# Reading an antibody interface through side-chain swaps

The target is a STAS domain-containing protein: MSGQLSWTSEGETLALHGELDQDLLVPLWEARAQATAGTAIIDLSQTTRVDTAGLALLVHFVALIRRQGREAQLVGKSENLQTLIGLYNLPADLIS

The starting antibody Fv, numbered sequentially along each chain: VH: EVQLVQSGAEVKKPGESLKISCKGSGYTFTSYFIGWVRQMPGKGLEWMGDIYTLLSVPTYSEKFKVQVTISADKSISTAYLQWSSLKASDTAMYYCARIGDNKYDNSGGAFIYWGQGTLVTVSS VL: DIVMTQTPLSLSVTPGQPASISCRSSQSLVHSDGNTNLHWYLQKPGQSPQLLIYKVSNRASGVPDRFSGSGSGTDFTLKISRVEAEDVGVYYCSQFHGLTITFGQGTKVEIK

Backbone model:
């Protein structure tokens, strides 16, 4: 079933699995305090799709981590996500 | 120079609506959260909530989440605090402040830059 | 929510003497990365609050070295080694956990 999103936290890494899609992201969004607590790395290597709402969520998660006085690092960004970031002309330091 | 300039003092009656503003300048407005802090007369500071200005996504203190609306207009670098129906108990000083400064130092979410405050008086 | 408790709530100090303010949290403020986001603010009479100390012990820009912060876990202290007239006001500790920020009740420092 390709319409799934799940996540795990281990150490400083939040690993996301499946689709960051507007129809699926609400549980992760509601868990944002817990998901970003202690997180420095968001691992996207197991994600299969990221839409515009998914990108907005990632931007916000990075901001929440930085709000706590940490740098956030996204790893495993897909080519499609990199293209989406470029289409919205986001500043380089926003989700670097 | 980072500045947060708030709208002027307000004198209102119970039941009236009100929207006060906080205009940021001297930095990239959309890179930071703006928080709102209440100080009732003779009392301490209370965090009411904040907003991620890029996405206009607020977070509220549980105490305030049904009492106020926090919003932002990034096109004019301005955050807002709004009541639909004021009560006498809303009489207070309201501060906006920028949360954190990851760009310049690792401050851990401190309020480094504060507005001058907006005094709201609600009396019958 | 994490409750922040300050003691004393009021402090009257002879100029040139030390002052010490305690802040206790209802649970540990140490995050999994080892950071402790415990901050101190001063609100001078008629002014907006200003940051004094961030992350327990770091002085904000322009803050004199007579101010120092210490502590860990749940117990934190702000010290003023020699109180001056310009130090009068209300001192607040604060923290954040997840998405929320809480302040202590404040400690009013006066010159006697």
């Amino acid at each position: 079933m390709s319409g799934q999103l799940s996540w795990t936290s281990e150490g400083e890494t939040l690993a996301l699995h499946g689709e960051l899609d507007q129809d699926l992201l609400v549980p992760l969004w509601e868990a944002r305090a817990q998901a970003t607590a202690g997180t420095a790395i968001i691992d996207l290597s197991q994600t299969t799709r990221v839409d515009t709402a998914g990108l907005a969520l990632l931007v916000h998660f990075v901001a929440l981590i930085r709000r706590q006085g940490r740098e956030a690092q996204l790893v495993g960004k897909s080519e499609n996500l990199q293209t989406l970031i470029g289409l919205y002309n986001l500043p380089a330091d926003l989700i670097s | 120079e980072v500045q947060l300039v708030q709208s002027g003092a307000e004198v209102k009656k119970p039941g009236e609506s009100l929207k006060i503003s906080c205009k940021g300048s001297g930095y990239t407005f959309t890179s930071y959260f703006i928080g709102w802090v209440r100080q009732m007369p003779g009392k301490g500071l209370e965090w009411m909530g904040d907003i991620y200005t890029l996405l206009s996504v607020p977070t509220y203190s549980e105490k305030f989440k049904v009492q106020v609306t926090i919003s932002a207009d990034k096109s004019i670098s301005t955050a807002y605090l709004q009541w639909s129906s004021l009560k006498a108990s809303d009489t207070a000083m309201y501060y906006c402040a920028r949360i954190g400064d990851n760009k310049y130092d690792n401050s851990g979410g401190a309020f480094i830059y504060w507005g001058q405050g907006t005094l709201v008086t609600v009396s019958s | 929510d994490i409750v922040m408790t300050q003691t004393p709530l009021s402090l009257s100090v002879t100029p040139g003497q030390p002052a010490s303010i305690s802040c206790r949290s209802s649970q540990s403020l140490v995050h999994s990365d080892g950071n402790t986001n415990l901050h101190w603010y001063l609100q001078k009479p008629g002014q907006s609050p200003q940051l004094l100390i961030y992350k327990v012990s770091n002085r904000a820009s322009g803050v004199p070295d007579r101010f120092s912060g210490s502590g860990s876990g749940t117990d934190f202290t702000l010290k003023i080694s020699r109180v001056e007239a310009e130090d009068v006001g209300v001192y607040y500790c604060s923290q954040f956990h997840g998405l929320t920020i809480t302040f202590g009740q404040g400690t009013k420092v006066e010159i006697k």

Every structure here is predicted, and every verdict on binding is computed from those structures rather than measured.

## Mutant 1

Does arginine in place of heavy-chain Tyr52 give the target a stronger partner than the starting design, our first reference?

Result: No, it gives a weaker predicted partner. In CDR-H2, Tyr52 rests against the target's helical residues Val59, His60 and Ala63. Arginine keeps only Ala63, and heavy-chain Leu55 loses target Ala56 and His60. A flexible, charged side chain probably covers this largely nonpolar patch less well than a flat ring.

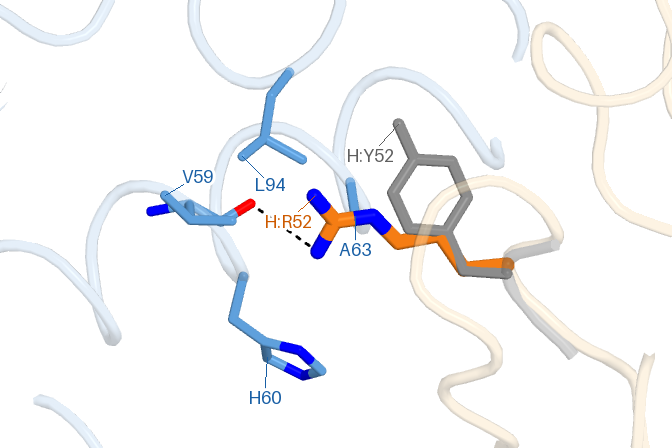
Arginine (orange) in place of heavy-chain Tyr52 (gray), with target Val59, His60, Ala63 and Leu94 (blue) and the old binder overlaid on the new pose. Throughout, dashed lines are the polar contacts of just the one model drawn; only those that persist from model to model count as bonds in the text.

## Mutant 2

With leucine in place of heavy-chain Tyr52, does the antibody attach better than before?

Result: No, it is predicted to attach less well. The mutant cannot be placed reliably, so what replaces the ring's contacts with target Val59, His60 and Ala63 is unknown. The outcome suggests that hydrophobicity alone is not enough here.

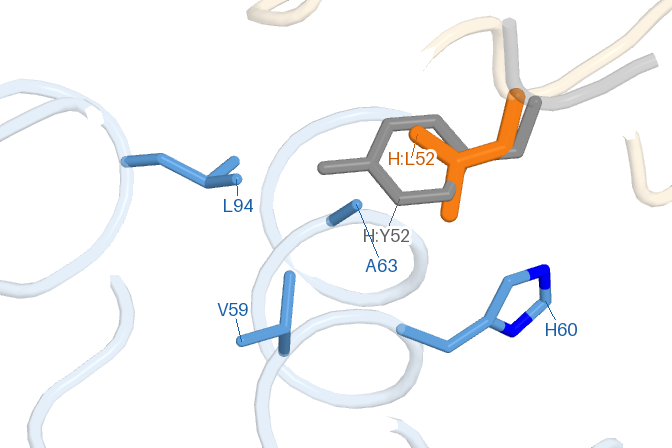
Leucine in place of heavy-chain Tyr52, with target Val59, His60, Ala63 and Leu94.

## Mutant 3

Would arginine in place of light-chain Asp33 be preferred over the reference for engaging the target?

Result: No, neither is predicted to bind better. Asp33, in CDR-L1, forms a salt bridge with Arg70 in a target loop. Arginine sits close to that like charge but finds its own salt bridge with target Glu12. The new pairing may offset the loss, and the reference keeps aspartate.

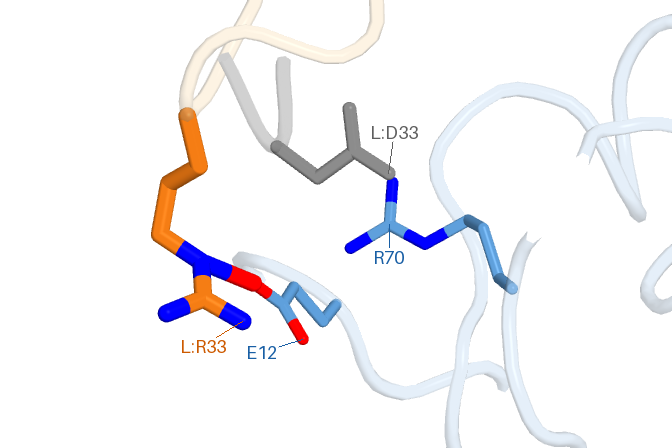
Arginine in place of light-chain Asp33, with target Glu12 and Arg70.

## Mutant 4

Would aspartate in place of light-chain Leu99 make binding worse or better?

Result: Neither, according to the prediction. Leu99, in CDR-L3, touches target Ala33 and Leu64, while its backbone hydrogen-bonds to target Arg67. Aspartate gives up the packing but preserves the bond, which suggests that those nonpolar contacts contribute little. Leucine stays.

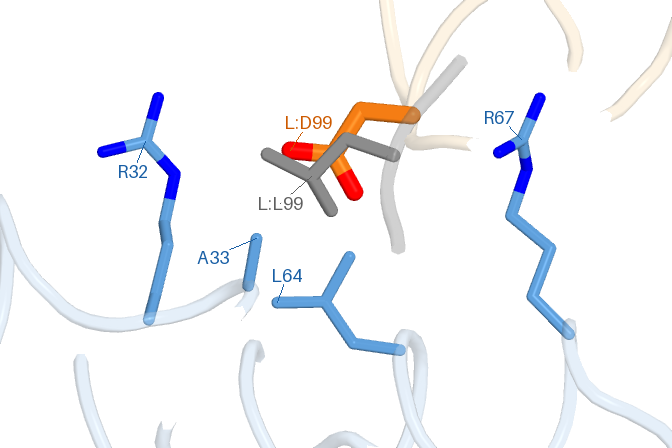
Aspartate in place of light-chain Leu99, with target Arg32, Ala33, Leu64 and Arg67.

## Mutant 5

Weaker or stronger: the antibody with glutamate in place of heavy-chain Phe33?

Result: Much weaker, as modelled. This CDR-H1 ring lies across His60, Ala63, Leu64 and Arg67 on the target helix. Glutamate could in principle pair with that arginine, but no dependable pose emerges. The likely cost is losing a broad hydrophobic surface and bringing a charge against nonpolar residues.

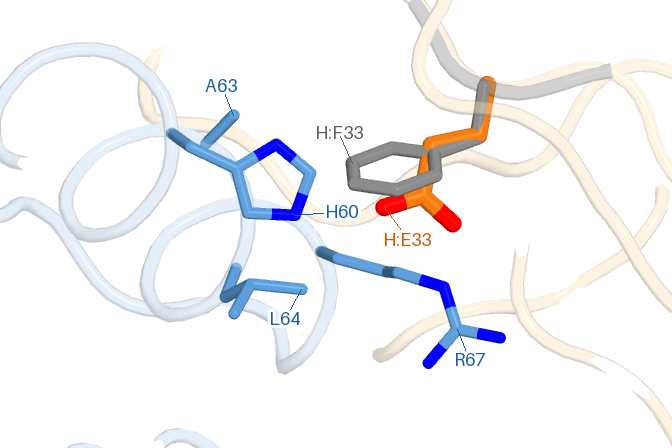
Glutamate in place of heavy-chain Phe33, overlaid on the reference pose, with target His60, Ala63, Leu64 and Arg67.

## Mutant 6

Suppose tyrosine stands in place of light-chain Phe96. Is binding predicted to drop?

Result: No, it is predicted to rise greatly, and this mutant becomes the reference. Either ring at this CDR-L3 position lies against target Arg67 and Gln68, polar neighbours that may suit tyrosine's added hydroxyl.

The contact changes occur elsewhere. Heavy-chain Asp101 now meets target Arg66, while heavy-chain Asn102 forms a backbone-to-backbone hydrogen bond with that arginine and touches target Gly69. Light-chain Leu99 loses its bond to target Arg67. Better seating of CDR-H3 may therefore contribute, though the ring's own contacts do not explain so large a gain.

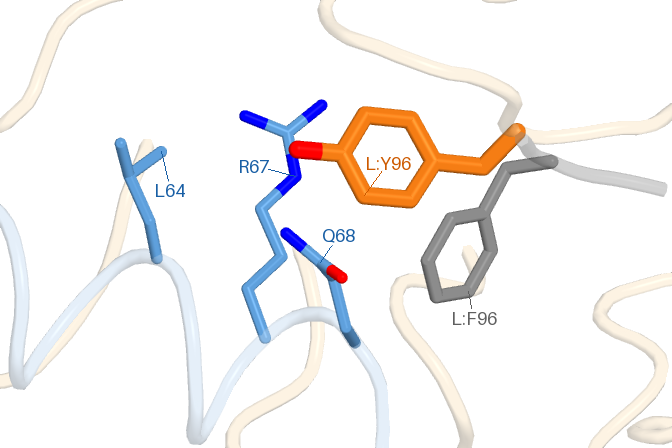
Tyrosine in place of light-chain Phe96, with target Leu64, Arg67 and Gln68.

## Mutant 7

Does tyrosine in place of light-chain His31 give the target a stronger partner than the reference?

Result: No, a weaker one is predicted. His31, in CDR-L1, only grazes target Arg70. Tyrosine packs against target Gln68 and Arg70 and hydrogen-bonds to Gln68, but heavy-chain Asn102 loses its bond to the Arg70 backbone. The larger ring may disturb that neighbouring interaction, although the contacts leave the cause uncertain.

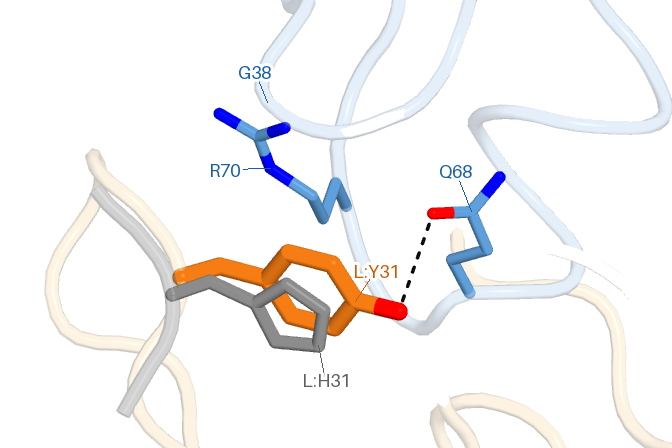
Tyrosine in place of light-chain His31, with target Gly38, Gln68 and Arg70 and the old binder overlaid on the new pose.

## Mutant 8

With glycine in place of heavy-chain Tyr52, does the antibody attach better than before?

Result: No, it is expected to attach far less well. Lacking a side chain, glycine makes no lasting contact where the ring covers target Val59, His60 and Ala63. Heavy-chain Leu55 also loses target His60, and heavy-chain Asp101 and Asn102 lose contacts with target Arg66. The ring seems to steady the surrounding interface too.

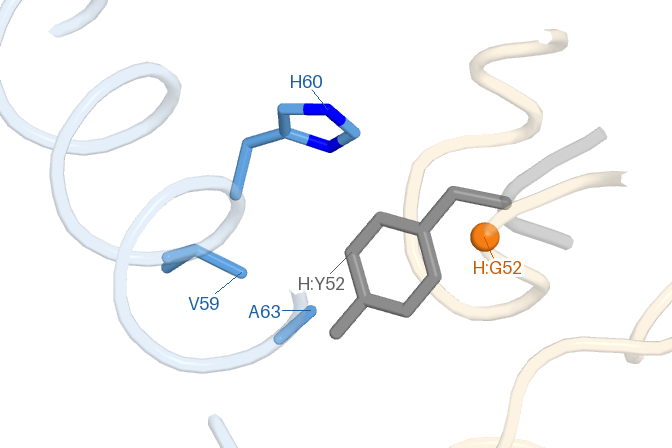
Glycine in place of heavy-chain Tyr52, with target Val59, His60 and Ala63.

## Mutant 9

Would serine in place of heavy-chain Asn102 be preferred over the reference?

Result: No, their computed binding is about equal. Asn102, in CDR-H3, lies against target Arg66, Gly69 and Arg70 and hydrogen-bonds to the backbones of those arginines. Serine preserves this pattern and adds a bond to the Arg66 backbone. Either small polar residue apparently serves, and asparagine is retained.

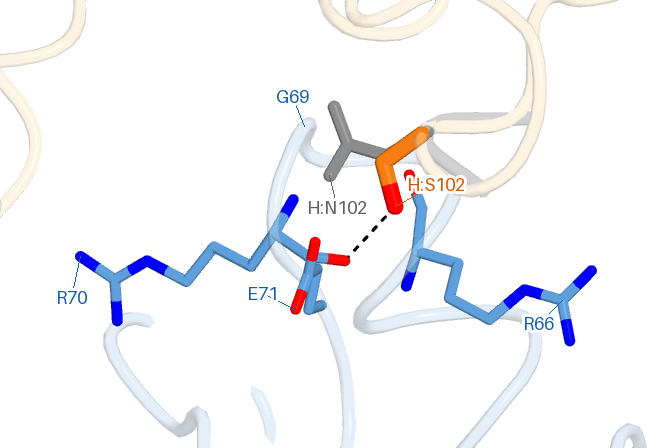
Serine in place of heavy-chain Asn102, with target Arg66, Gly69, Arg70 and Glu71.

## Mutant 10

Would arginine in place of heavy-chain Gly109 make binding worse or better?

Result: Far worse, in the prediction. Gly109, in CDR-H3, makes a backbone-to-backbone hydrogen bond with target Arg67. The new arginine touches Arg67 and bonds to its backbone, but the main-chain pairing is lost and the antibody shifts. Heavy-chain Phe33 leaves target Ala63 and Leu64, heavy-chain Tyr52 leaves target Val59, and both meet target Arg66. The original pose probably has no room for so long a side chain.

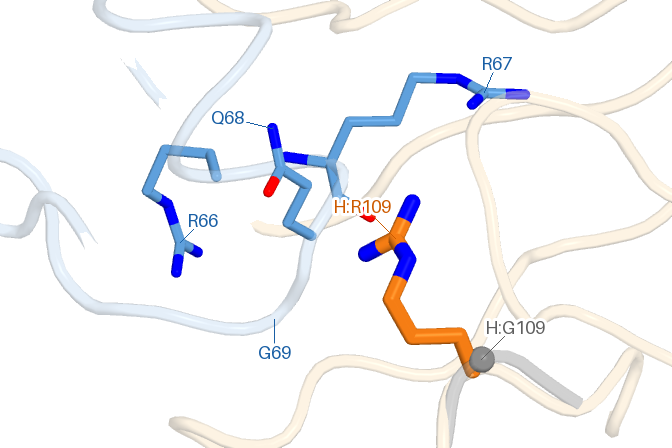
Arginine in place of heavy-chain Gly109, with target Arg66, Arg67, Gln68 and Gly69 and the old binder overlaid on the new pose.

## Mutant 11

Weaker or stronger: the antibody with leucine in place of light-chain Asn37?

Result: Stronger, as computed, so the swap joins light-chain Tyr96 in the reference. Asn37, in CDR-L1, hydrogen-bonds to the backbone of target Gln68. Leucine packs against that residue instead, and Tyr96 gains a hydrogen bond to target Arg67. A polar group must shed water to bond at an interface, so snug nonpolar packing may be the better bargain here.

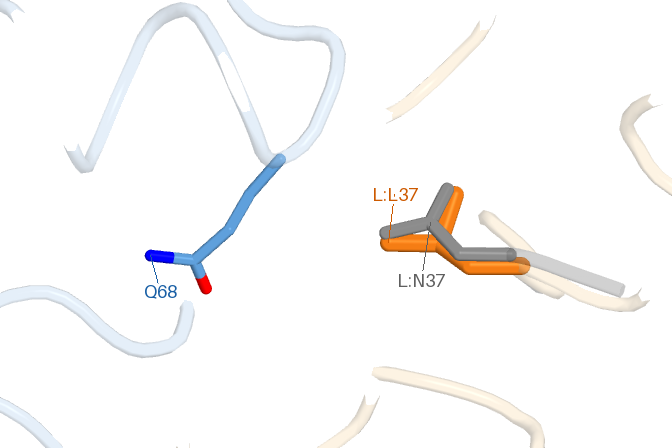
Leucine in place of light-chain Asn37, with target Gln68.

## Mutant 12

Suppose serine stands in place of heavy-chain Tyr52. Is binding predicted to drop?

Result: Yes, it is predicted to drop sharply. Serine merely brushes target His60 and leaves Val59 and Ala63 untouched, while heavy-chain Leu55 loses target Ala56. Since a small hydroxyl-bearing residue falls short, as do arginine, leucine and glycine, tyrosine's broad aromatic ring is probably what matters.

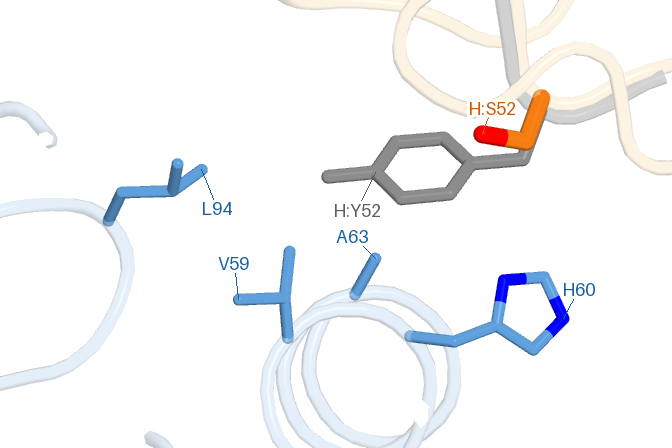
Serine in place of heavy-chain Tyr52, with target Val59, His60, Ala63 and Leu94.

## Mutant 13

Does aspartate in place of heavy-chain Gly108 give the target a stronger partner than the reference?

Result: No, a much weaker one is predicted. Gly108, in CDR-H3, has only glancing contact with target Arg67 and Gly69. Aspartate skims Gly69 alone, and heavy-chain Leu54 loses target Leu94. These modest changes hardly explain the outcome. The loop may need glycine's small size or its unusual backbone freedom.

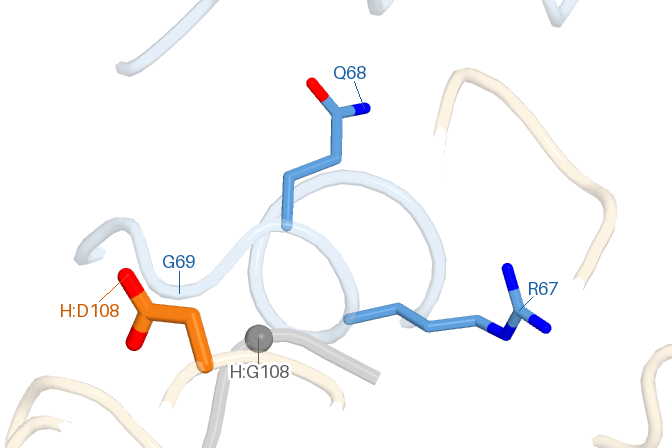
Aspartate in place of heavy-chain Gly108, with target Arg67, Gln68 and Gly69.

## Mutant 14

With phenylalanine in place of light-chain Leu99, does the antibody attach better than before?

Result: No, its modelled attachment is far poorer. In the current reference, leucine nestles against target Arg32, Ala33 and Leu64. Phenylalanine yields no trustworthy arrangement to compare. Because aspartate is tolerated here in the starting design, excess bulk is a likelier cause than the loss of leucine's packing.

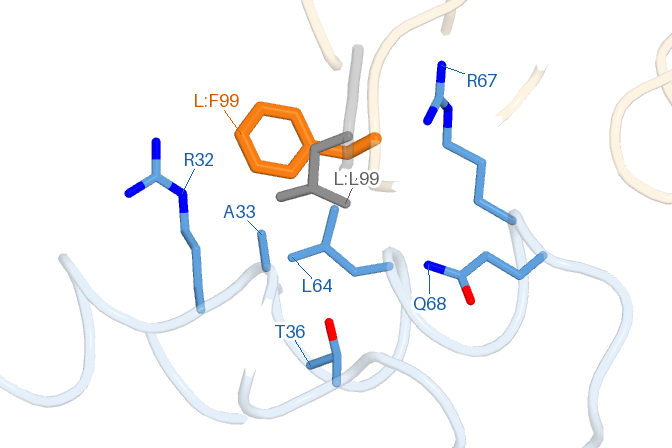
Phenylalanine in place of light-chain Leu99, with target Arg32, Ala33, Thr36, Leu64, Arg67 and Gln68.

## Mutant 15

Would asparagine in place of heavy-chain Asp50 be preferred over the reference?

Result: No, the reference is predicted to bind far better. Asp50, in CDR-H2, forms a salt bridge with target Arg67. Asparagine has nearly the same shape but no charge, which points to the charge pairing as the important feature. The mutant's placement is too uncertain to confirm this from contacts.

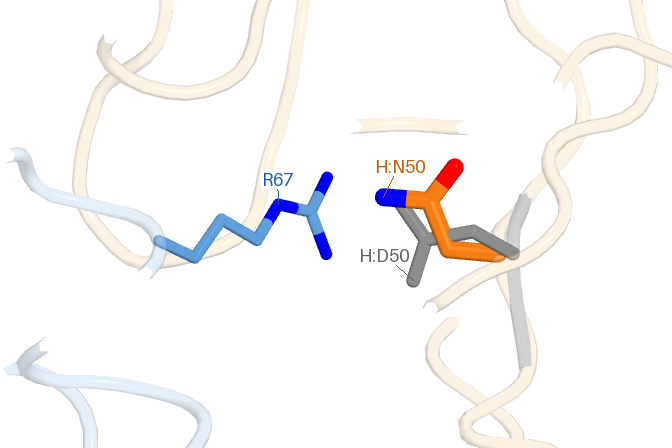
Asparagine in place of heavy-chain Asp50, overlaid on the reference pose, with target Arg67.

## Mutant 16

Would tyrosine in place of light-chain Ile101 make binding worse or better?

Result: Neither, as predicted binding stays about level. Ile101, in CDR-L3, scarcely reaches target Arg67, whereas tyrosine packs against it and adds a hydrogen bond. That arginine is already well surrounded, so another partner may add little. The reference is unchanged.

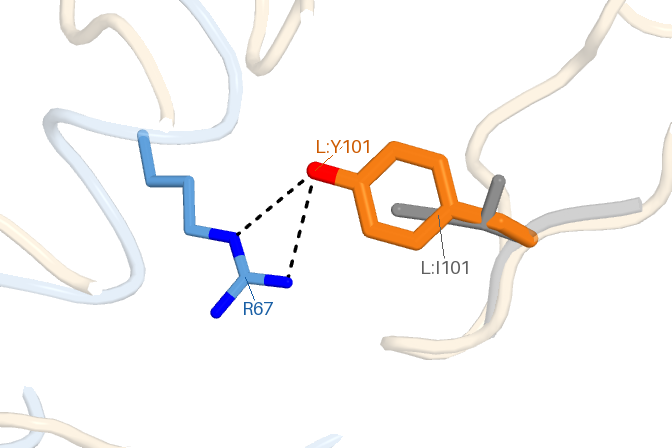
Tyrosine in place of light-chain Ile101, with target Arg67.

## What the predictions favor

The best design overall is mutant 11, which carries tyrosine in place of light-chain Phe96 and leucine in place of light-chain Asn37. Its interface is modelled with confidence, and it is predicted to bind far better than the start.

Its sequence: VH: EVQLVQSGAEVKKPGESLKISCKGSGYTFTSYFIGWVRQMPGKGLEWMGDIYTLLSVPTYSEKFKVQVTISADKSISTAYLQWSSLKASDTAMYYCARIGDNKYDNSGGAFIYWGQGTLVTVSS VL: DIVMTQTPLSLSVTPGQPASISCRSSQSLVHSDGNTLLHWYLQKPGQSPQLLIYKVSNRASGVPDRFSGSGSGTDFTLKISRVEAEDVGVYYCSQYHGLTITFGQGTKVEIK

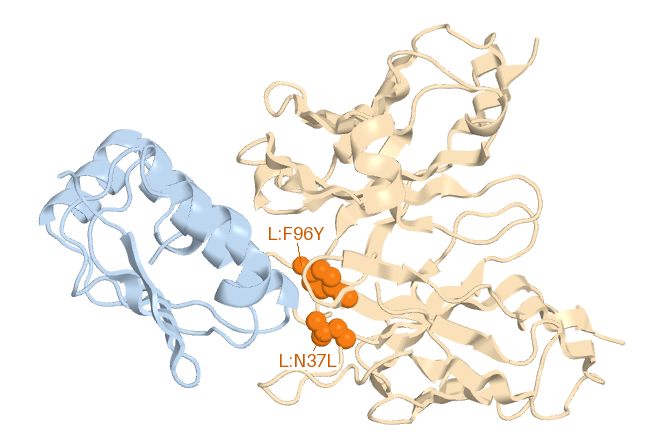
The whole final complex, with the target pale blue, the antibody pale orange and the changed side chains, light-chain Leu37 and Tyr96, as orange spheres.

The predictions favor a binder built around target Arg67 and the helix that carries it. That arginine calls for a negative charge at heavy-chain position 50, a backbone partner in heavy-chain Gly109 and tyrosine at light-chain position 96. The helix face from Val59 to Leu64 suits the aromatic rings of heavy-chain Phe33 and Tyr52, and target Gln68 is better served by leucine than asparagine at light-chain position 37.

There is some latitude at heavy-chain position 102 and light-chain positions 33 and 101, where the swaps tried leave predicted binding about level. Light-chain position 99 accepts the moderate size of leucine or aspartate.

The predictions argue against removing the rings at heavy-chain positions 33 and 52, neutralizing heavy-chain Asp50, or giving heavy-chain Gly108 or Gly109 a larger, charged side chain. They also disfavor the added bulk of tyrosine at light-chain position 31 and phenylalanine at light-chain position 99.